The target is a DUF3127 domain-containing protein from Bacteroidales.

Target sequence: MEITGKIIAALEPREGVSKRTGNNWKSQEFVIETTDGQFPRHCVFRVFGEDRLRQFNIQVGQELTVSFDIDAHEYQGRWFNDISAWRVQAAQTQAAAPMAAQAAAPQIDVPAPTAVPEEDPTDDLPF

Starting minibinder sequence: SSPREEAIDEADYFASEIVKRGLPGKAMFMGEALKKLSEEDQRGIIASNEVPAEFARAVMDAVRR

This is the structural model for those sequences.
């Protein structure tokens, strides 16, 4: 699942050491704001792992498309979500400069638009 | 790091949320991470994080689902 918006908060990171592995674990939550309607909406998501946090390098003010897994479990009659990000991309796929340039010179019905980058198949993301 | 190490580290993170932040609703997510691990690793992680017995039962119920 994906959400596109602006990062408005980076919450305090959580850290610890796993005794069984000796690894430092790290987790950080972020708030993304979407404005695709009249009112802003917000999503809190987590990124787990020092390597992922370093690689994603999420900064407040960035416009990103965040790919995440969502799951939920019940505890004592209440349901809790876990929203875990596994990829971030700059939001340029939605507002890419070629799309903006092409919108300024609207040649929209070209059957094979080489000047309009389509969203690539997301299934070529390596795991 | 290996899939085993990643699951251990994630289980330790959820244990920290339960114990240190007082978020017992994370017990089921800890259990999901532990499902990927041996029983020896499961017991060791619960013990080393000092998960209170009432939450440890919820964690193990999640493992068994």
């Amino acid at each position: 699942m994906e959400i596109t918006g602006k990062i408005i908060a980076a919450l305090e990171p959580r850290e610890g050491v796993s005794k069984r592995t000796g690894n430092n674990w790290k987790s950080q939550e972020f708030v993304i704001e979407t404005t695709d309607g009249q009112f802003p909406r917000h999503c809190v998501f987590r990124v787990f792992g020092e390597d992922r946090l370093r690689q994603f390098n999420i900064q407040v003010g960035q416009e990103l498309t965040v790919s995440f897994d969502i799951d939920a479990h019940e505890y004592q009659g209440r349901w809790f979500n876990d929203i875990s990000a596994w990829r971030v991309q700059a939001a340029q796929t939605q507002a890419a400069a070629p799309m903006a340039a092409q919108a300024a010179a609207p040649q929209i019905d070209v059957p094979a638009p080489t000047a309009v980058p389509e969203e690539d198949p997301t299934d070529d993301l390596p795991f | 790091s290996s899939p085993r190490e990643e699951a251990i580290d994630e289980a330790d993170y959820f244990a920290s949320e339960i114990v240190k932040r007082g978020l017992p609703g994370k017990a089921m997510f800890m259990g999901e991470a532990l499902k990927k691990l041996s029983e020896e690793d499961q017991r060791g992680i619960i013990a080393s994080n000092e998960v209170p017995a009432e939450f440890a039962r919820a964690v193990m119920d999640a493992v068994r689902r």

Every structure and outcome here is a computed prediction, and none has been confirmed by experiment.

## Mutant 1: Phe29

Problem: Is the binder predicted to be better or worse with isoleucine in place of Phe29?

Solution: Worse. In the parent sequence, Phe29 on helix 2 rests against the target's Ala72, His73, Phe80, Asn81 and Asp82. The mutant cannot be placed reliably on the target. A flat ring probably covers these strands better than a short, branched side chain, and Phe29 stays.

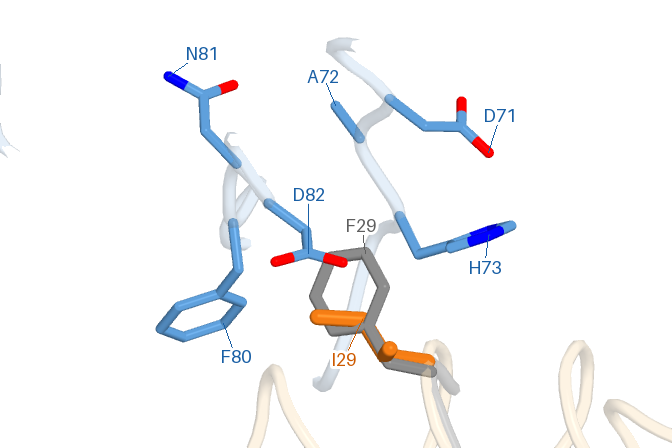
Isoleucine (orange) in place of Phe29 (gray), overlaid on the parent's pose, with target residues in blue, including His73, Phe80 and Asp82. These views use one predicted model apiece and draw its polar contacts as dashes; the discussion ignores those that don't recur across predictions.

## Mutant 2: Asp41

Problem: Is the binder expected to bind better with asparagine in place of Asp41?

Solution: No, about the same. Asp41 on helix 3 forms a salt bridge with the target's Arg20, which the neutral asparagine only grazes. A like-charge approach between binder Arg4 and that arginine also disappears, perhaps offsetting the loss. The parent sequence is unchanged.

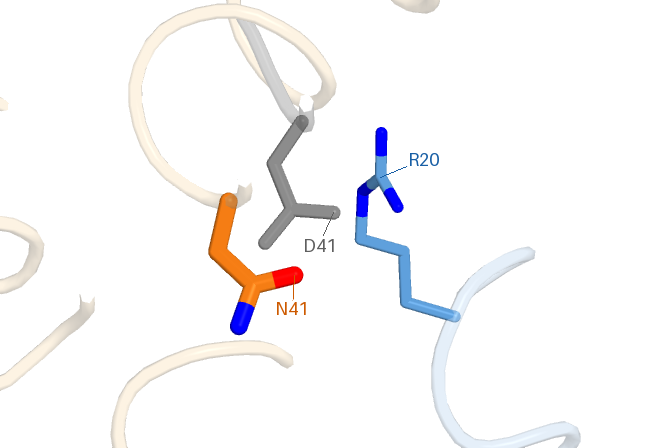
Asparagine in place of Asp41, with target Arg20.

## Mutant 3: Glu5

Problem: Does leucine in place of Glu5 weaken or strengthen the modelled association?

Solution: It does neither. Both side chains lie against the target's Thr21 from helix 1, so this contact seems not to need a charge. Binder Asp9 loses its hydrogen bonds to target Ser18 and Asn23 at no evident net cost. Glu5 stays.

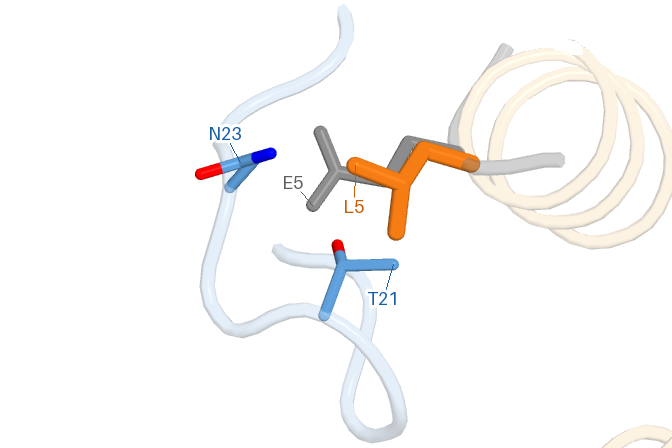
Leucine in place of Glu5, with target Thr21 and Asn23.

## Mutant 4: Tyr13

Problem: Does tryptophan in place of Tyr13 tend to improve or spoil predicted binding?

Solution: It seems to do neither. Either ring reaches from helix 1 to the target's Trp25, Ser27, Arg46 and Phe48, suggesting that tyrosine already covers this patch. Nearby, binder Asp9 gains packing against target Asn23, while binder Ile8 loses it against target Arg20. Tyr13 is retained.

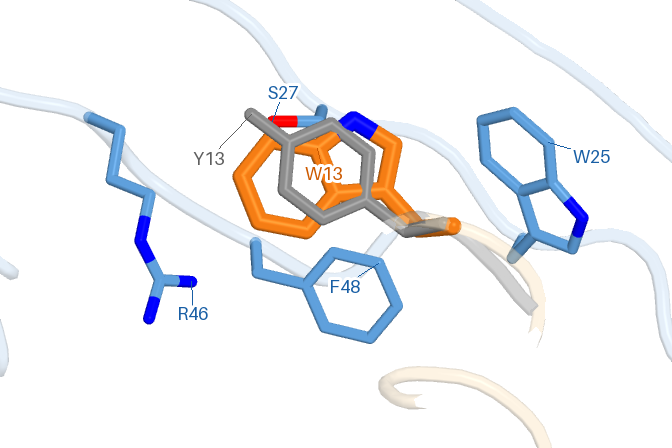
Tryptophan in place of Tyr13, with target Trp25, Ser27, Arg46 and Phe48.

## Mutant 5: Asp41

Problem: Does tyrosine in place of Asp41 make a better or a worse binder in the prediction?

Solution: A far worse binder. The acid that pairs with the target's Arg20 is gone, and no dependable binding arrangement emerges. Since neutral asparagine is tolerated here, the bulky ring is a likelier cause than the missing charge. Asp41 stays.

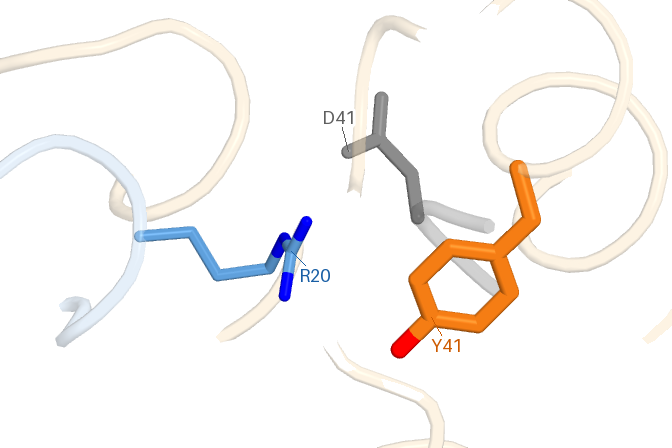
Tyrosine in place of Asp41, overlaid on the parent's pose, with target Arg20.

## Mutant 6: Phe29

Problem: Is binding predicted to be better with lysine in place of Phe29?

Solution: No, worse. The ring that lies across the target's His73, Phe80 and their neighbours gives way to a flexible, charged chain, and the binder's placement becomes uncertain. Although target Asp82 is close, a positive charge apparently cannot replace the aromatic surface. Phe29 is kept.

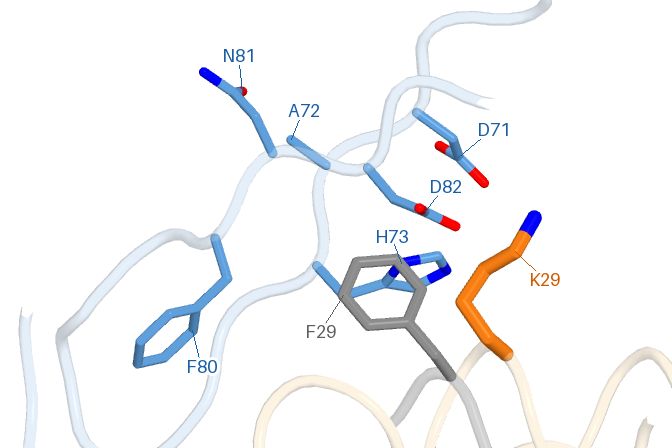
Lysine in place of Phe29, with target residues including Asp71, His73, Phe80 and Asp82.

## Mutant 7: Ile45

Problem: Does glutamate in place of Ile45 weaken or strengthen the computed association?

Solution: It weakens it greatly. Ile45 on helix 3 leans against the target's Arg20. Glutamate could in principle pair with that arginine, yet the mutant yields no trustworthy complex. The position probably needs a nonpolar surface for the arginine to lie along, and Ile45 remains.

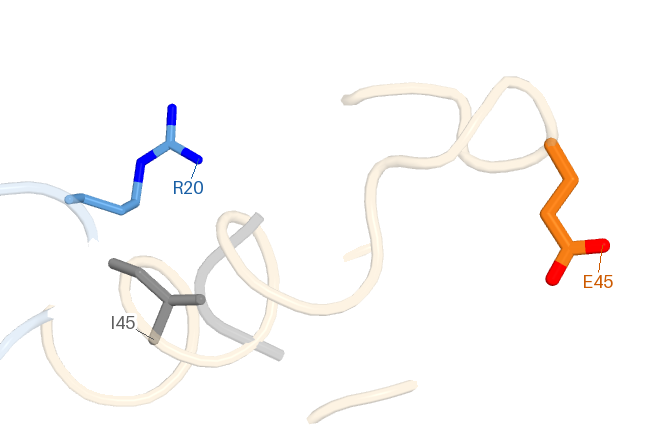
Glutamate in place of Ile45, overlaid on the parent's pose, with target Arg20.

## Mutant 8: Asp9

Problem: Is leucine in place of Asp9 expected to improve or spoil binding?

Solution: It is expected to improve it. Asp9 on helix 1 hydrogen-bonds to the target's Ser18, Thr21 and Asn23 and touches Phe48. Leucine gives up those bonds and settles against target Asn23, Trp25 and Phe48, whose aromatic rings plausibly prefer a hydrophobic neighbour to an acid that must shed water. Binder Ser48 also gains packing with target Lys19, while binder Glu5 loses it with target Thr21. Leu9 joins the parent sequence.

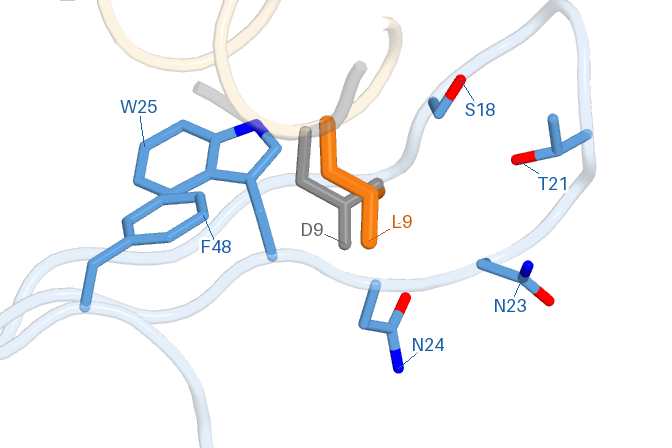
Leucine in place of Asp9, with target residues including Ser18, Asn23, Trp25 and Phe48.

## Mutant 9: Glu17

Problem: Is the binder predicted to be better or worse with glutamine in place of Glu17?

Solution: Far worse. Glu17 on helix 1 forms a salt bridge with the target's Arg14, though it also sits near the like-charged target Glu29. With glutamine, the prediction cannot settle where the binder belongs. The two side chains are similar in size, which points to the charge as the essential feature. Glu17 stays.

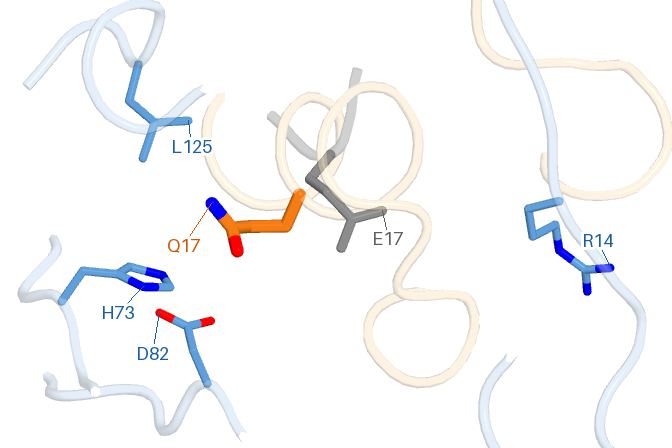
Glutamine in place of Glu17, with target residues including Arg14, His73 and Asp82.

## Mutant 10: Phe29

Problem: Is the binder expected to bind better with tryptophan in place of Phe29?

Solution: No, worse. Tryptophan keeps the contacts with the target's Ala72, His73, Phe80, Asn81 and Asp82, but lacks the one that phenylalanine now makes with Asp71. Being aromatic is apparently not enough, and the larger ring may fit less closely. The parent sequence keeps Phe29.

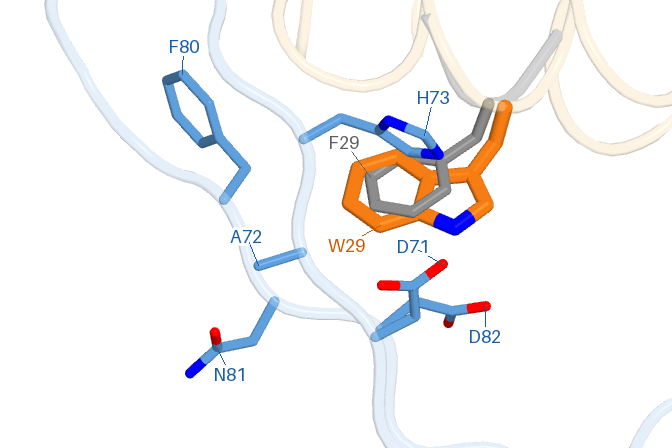
Tryptophan in place of Phe29, with target residues including Asp71, His73 and Phe80.

## Mutant 11: Leu9

Problem: Does threonine in place of Leu9 weaken or strengthen the modelled association?

Solution: It weakens it. Leucine packs against the target's Asn23, Trp25 and Phe48, whereas threonine only skims these residues, along with Ser18 and Thr21. It is probably too short and polar to fill the space beside the rings. Leu9 is retained.

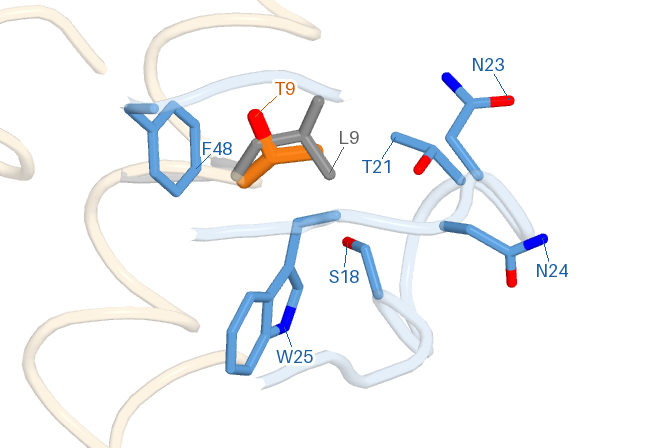
Threonine in place of Leu9, with target residues including Asn23, Trp25 and Phe48.

## Mutant 12: Ser48

Problem: Does aspartate in place of Ser48 tend to improve or spoil predicted binding?

Solution: It tends to improve it. Ser48 on helix 3 rests against the target's Lys19. Aspartate keeps that contact and adds a backbone hydrogen bond to Lys19 and a salt bridge with target Arg20. A small acid seems well matched to this positively charged loop. Asp48 is carried forward.

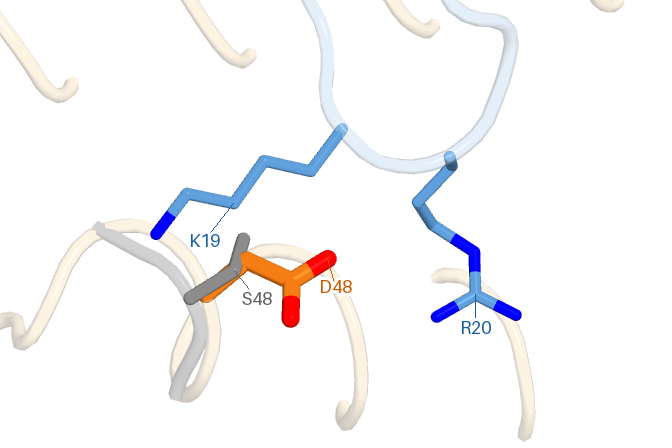
Aspartate in place of Ser48, with target Lys19 and Arg20.

## Mutant 13: Met28

Problem: Does glycine in place of Met28 make a better or a worse binder in the prediction?

Solution: A better binder. Met28 on helix 2 lies against the target's His73, which glycine hardly reaches. The contacts do not explain the gain, especially as glycine usually makes a helix less stable. Gly28 enters the parent sequence.

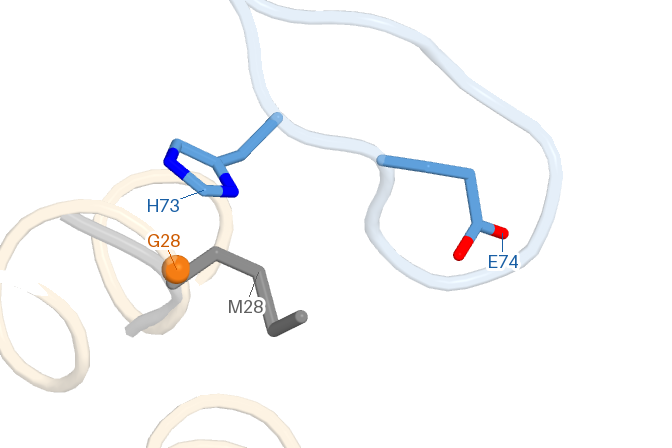
Glycine in place of Met28, with target His73 and Glu74.

## Mutant 14: Glu40

Problem: Is binding predicted to be better with tyrosine in place of Glu40?

Solution: No, far worse. Glu40 on helix 3 only brushes the target's Arg20, yet the mutant has no reliable docked position. So slight a contact does not account for the loss, though removing an acid or adding bulk near the basic loop may contribute. Glu40 stays.

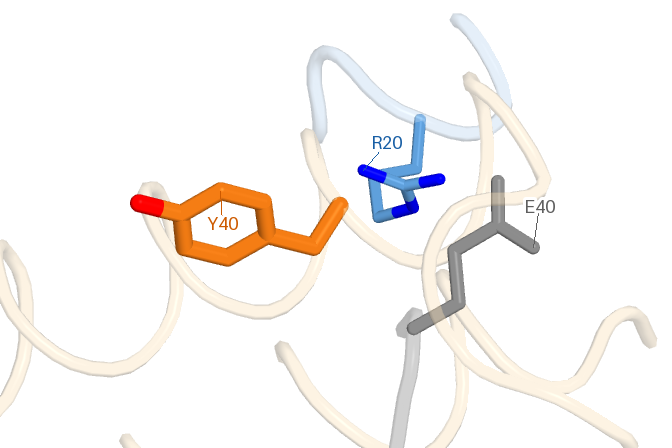
Tyrosine in place of Glu40, overlaid on the parent's pose, with target Arg20.

## Mutant 15: Ile45

Problem: Does methionine in place of Ile45 weaken or strengthen the computed association?

Solution: It does neither. Methionine lies against the target's Arg20, as isoleucine does. Taken with the glutamate mutant, this suggests that nonpolar character matters more here than exact shape. The substitution is not carried forward.

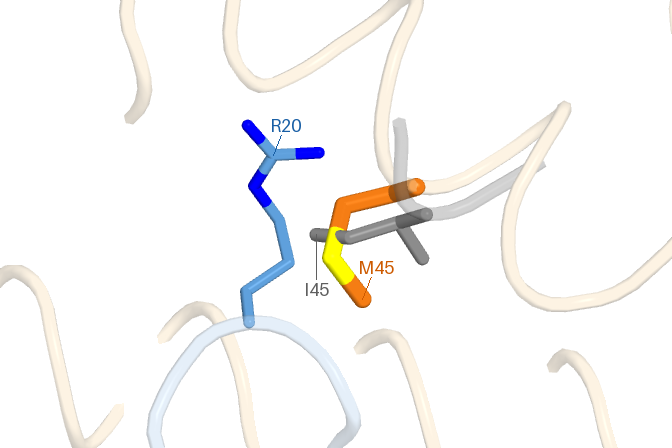
Methionine in place of Ile45, with target Arg20.

## Mutant 16: Glu5

Problem: Is aspartate in place of Glu5 expected to improve or spoil binding?

Solution: It seems to do neither. In the current parent sequence, Glu5 makes only glancing contact with the target's Thr21 and Asn23, and the shorter acid does the same. With leucine also tolerated earlier, the position looks peripheral. Glu5 remains.

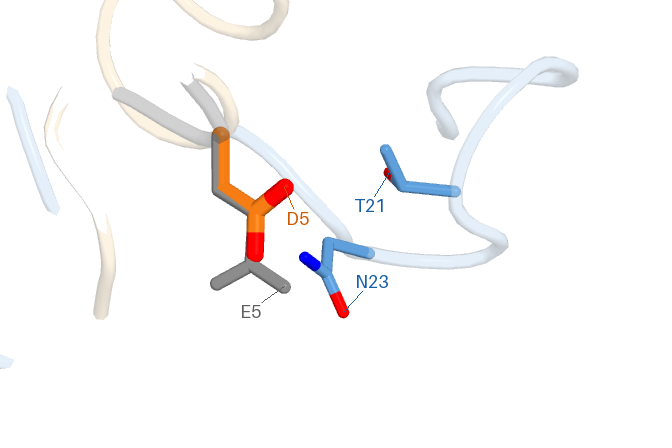
Aspartate in place of Glu5, with target Thr21 and Asn23.

## Mutant 17: Arg21

Problem: Is the binder predicted to be better or worse with glutamine in place of Arg21?

Solution: Neither; it stays comparable. Arg21 on helix 1 forms a salt bridge with the target's Glu29 but presses against the like-charged target Arg14. Glutamine keeps the packing and drops both charge interactions, and binder Ser16 loses its hydrogen bond to Arg14. The relief and the losses may cancel. Arg21 is kept.

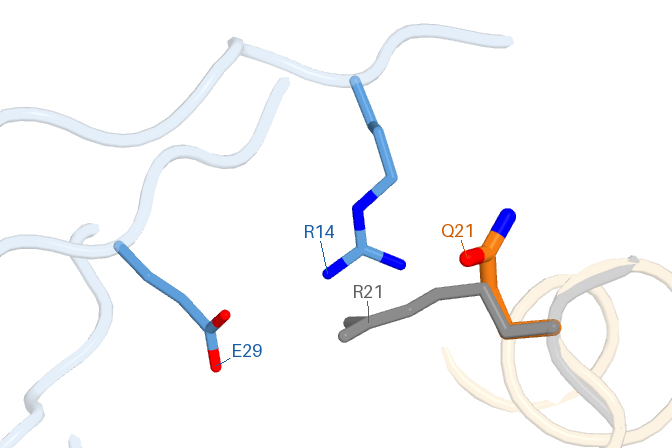
Glutamine in place of Arg21, with target Arg14 and Glu29.

## Mutant 18: Asp12

Problem: Is the binder expected to bind better with histidine in place of Asp12?

Solution: No, worse. From helix 1, both residues touch and hydrogen-bond to the target's Ser18. Elsewhere, binder Asp48 loses its backbone hydrogen bond to target Lys19, and binder Arg4 no longer sits near target Arg20. The larger histidine may shift how this loop meets the binder. Asp12 stays.

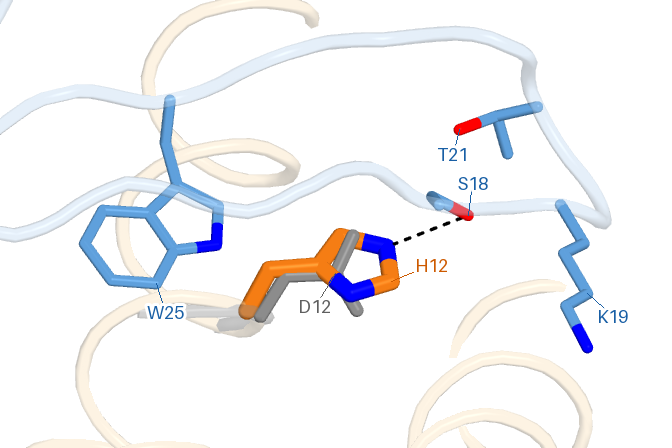
Histidine in place of Asp12, with target Ser18, Lys19, Thr21 and Trp25.

## What the predictions favor

The best design in the series has leucine in place of Asp9, glycine in place of Met28 and aspartate in place of Ser48. It is predicted to bind far better than the starting minibinder, and its interface is modelled with confidence.

Final sequence: SSPREEAILEADYFASEIVKRGLPGKAGFMGEALKKLSEEDQRGIIADNEVPAEFARAVMDAVRR

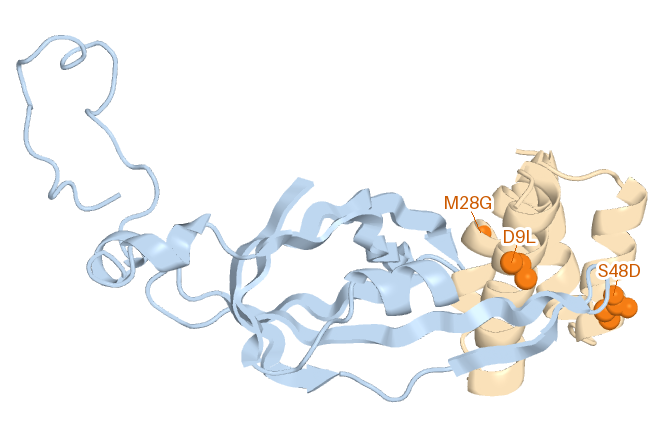
The whole final complex, with the target pale blue, the binder pale orange and the side chains that differ from the start as orange spheres.

On the target's strands, the predictions favor hydrophobic side chains that fit closely. The patch around target Trp25 and Phe48 suits leucine at binder position 9 and tyrosine or tryptophan at 13. The patch around target His73 and Phe80 prefers phenylalanine at 29, and glycine outranks methionine at 28 for reasons that remain unclear.

Near the target's basic residues, they favor glutamate at binder position 17 to pair with Arg14, a nonpolar isoleucine or methionine at 45 against Arg20, and aspartate at 48 beside Lys19. In the final complex Asp48 keeps its Lys19 contacts, though not its salt bridge with Arg20. Binder Asp12 and Glu40 are worth preserving, position 41 accepts aspartate or asparagine, and positions 5 and 21 tolerate the substitutions tried.

The predictions argue most strongly against tyrosine at binder position 40 or 41, an acid at 45 and loss of the charge at 17. They also disfavor small polar residues at 9, histidine at 12, and isoleucine, lysine or tryptophan at 29.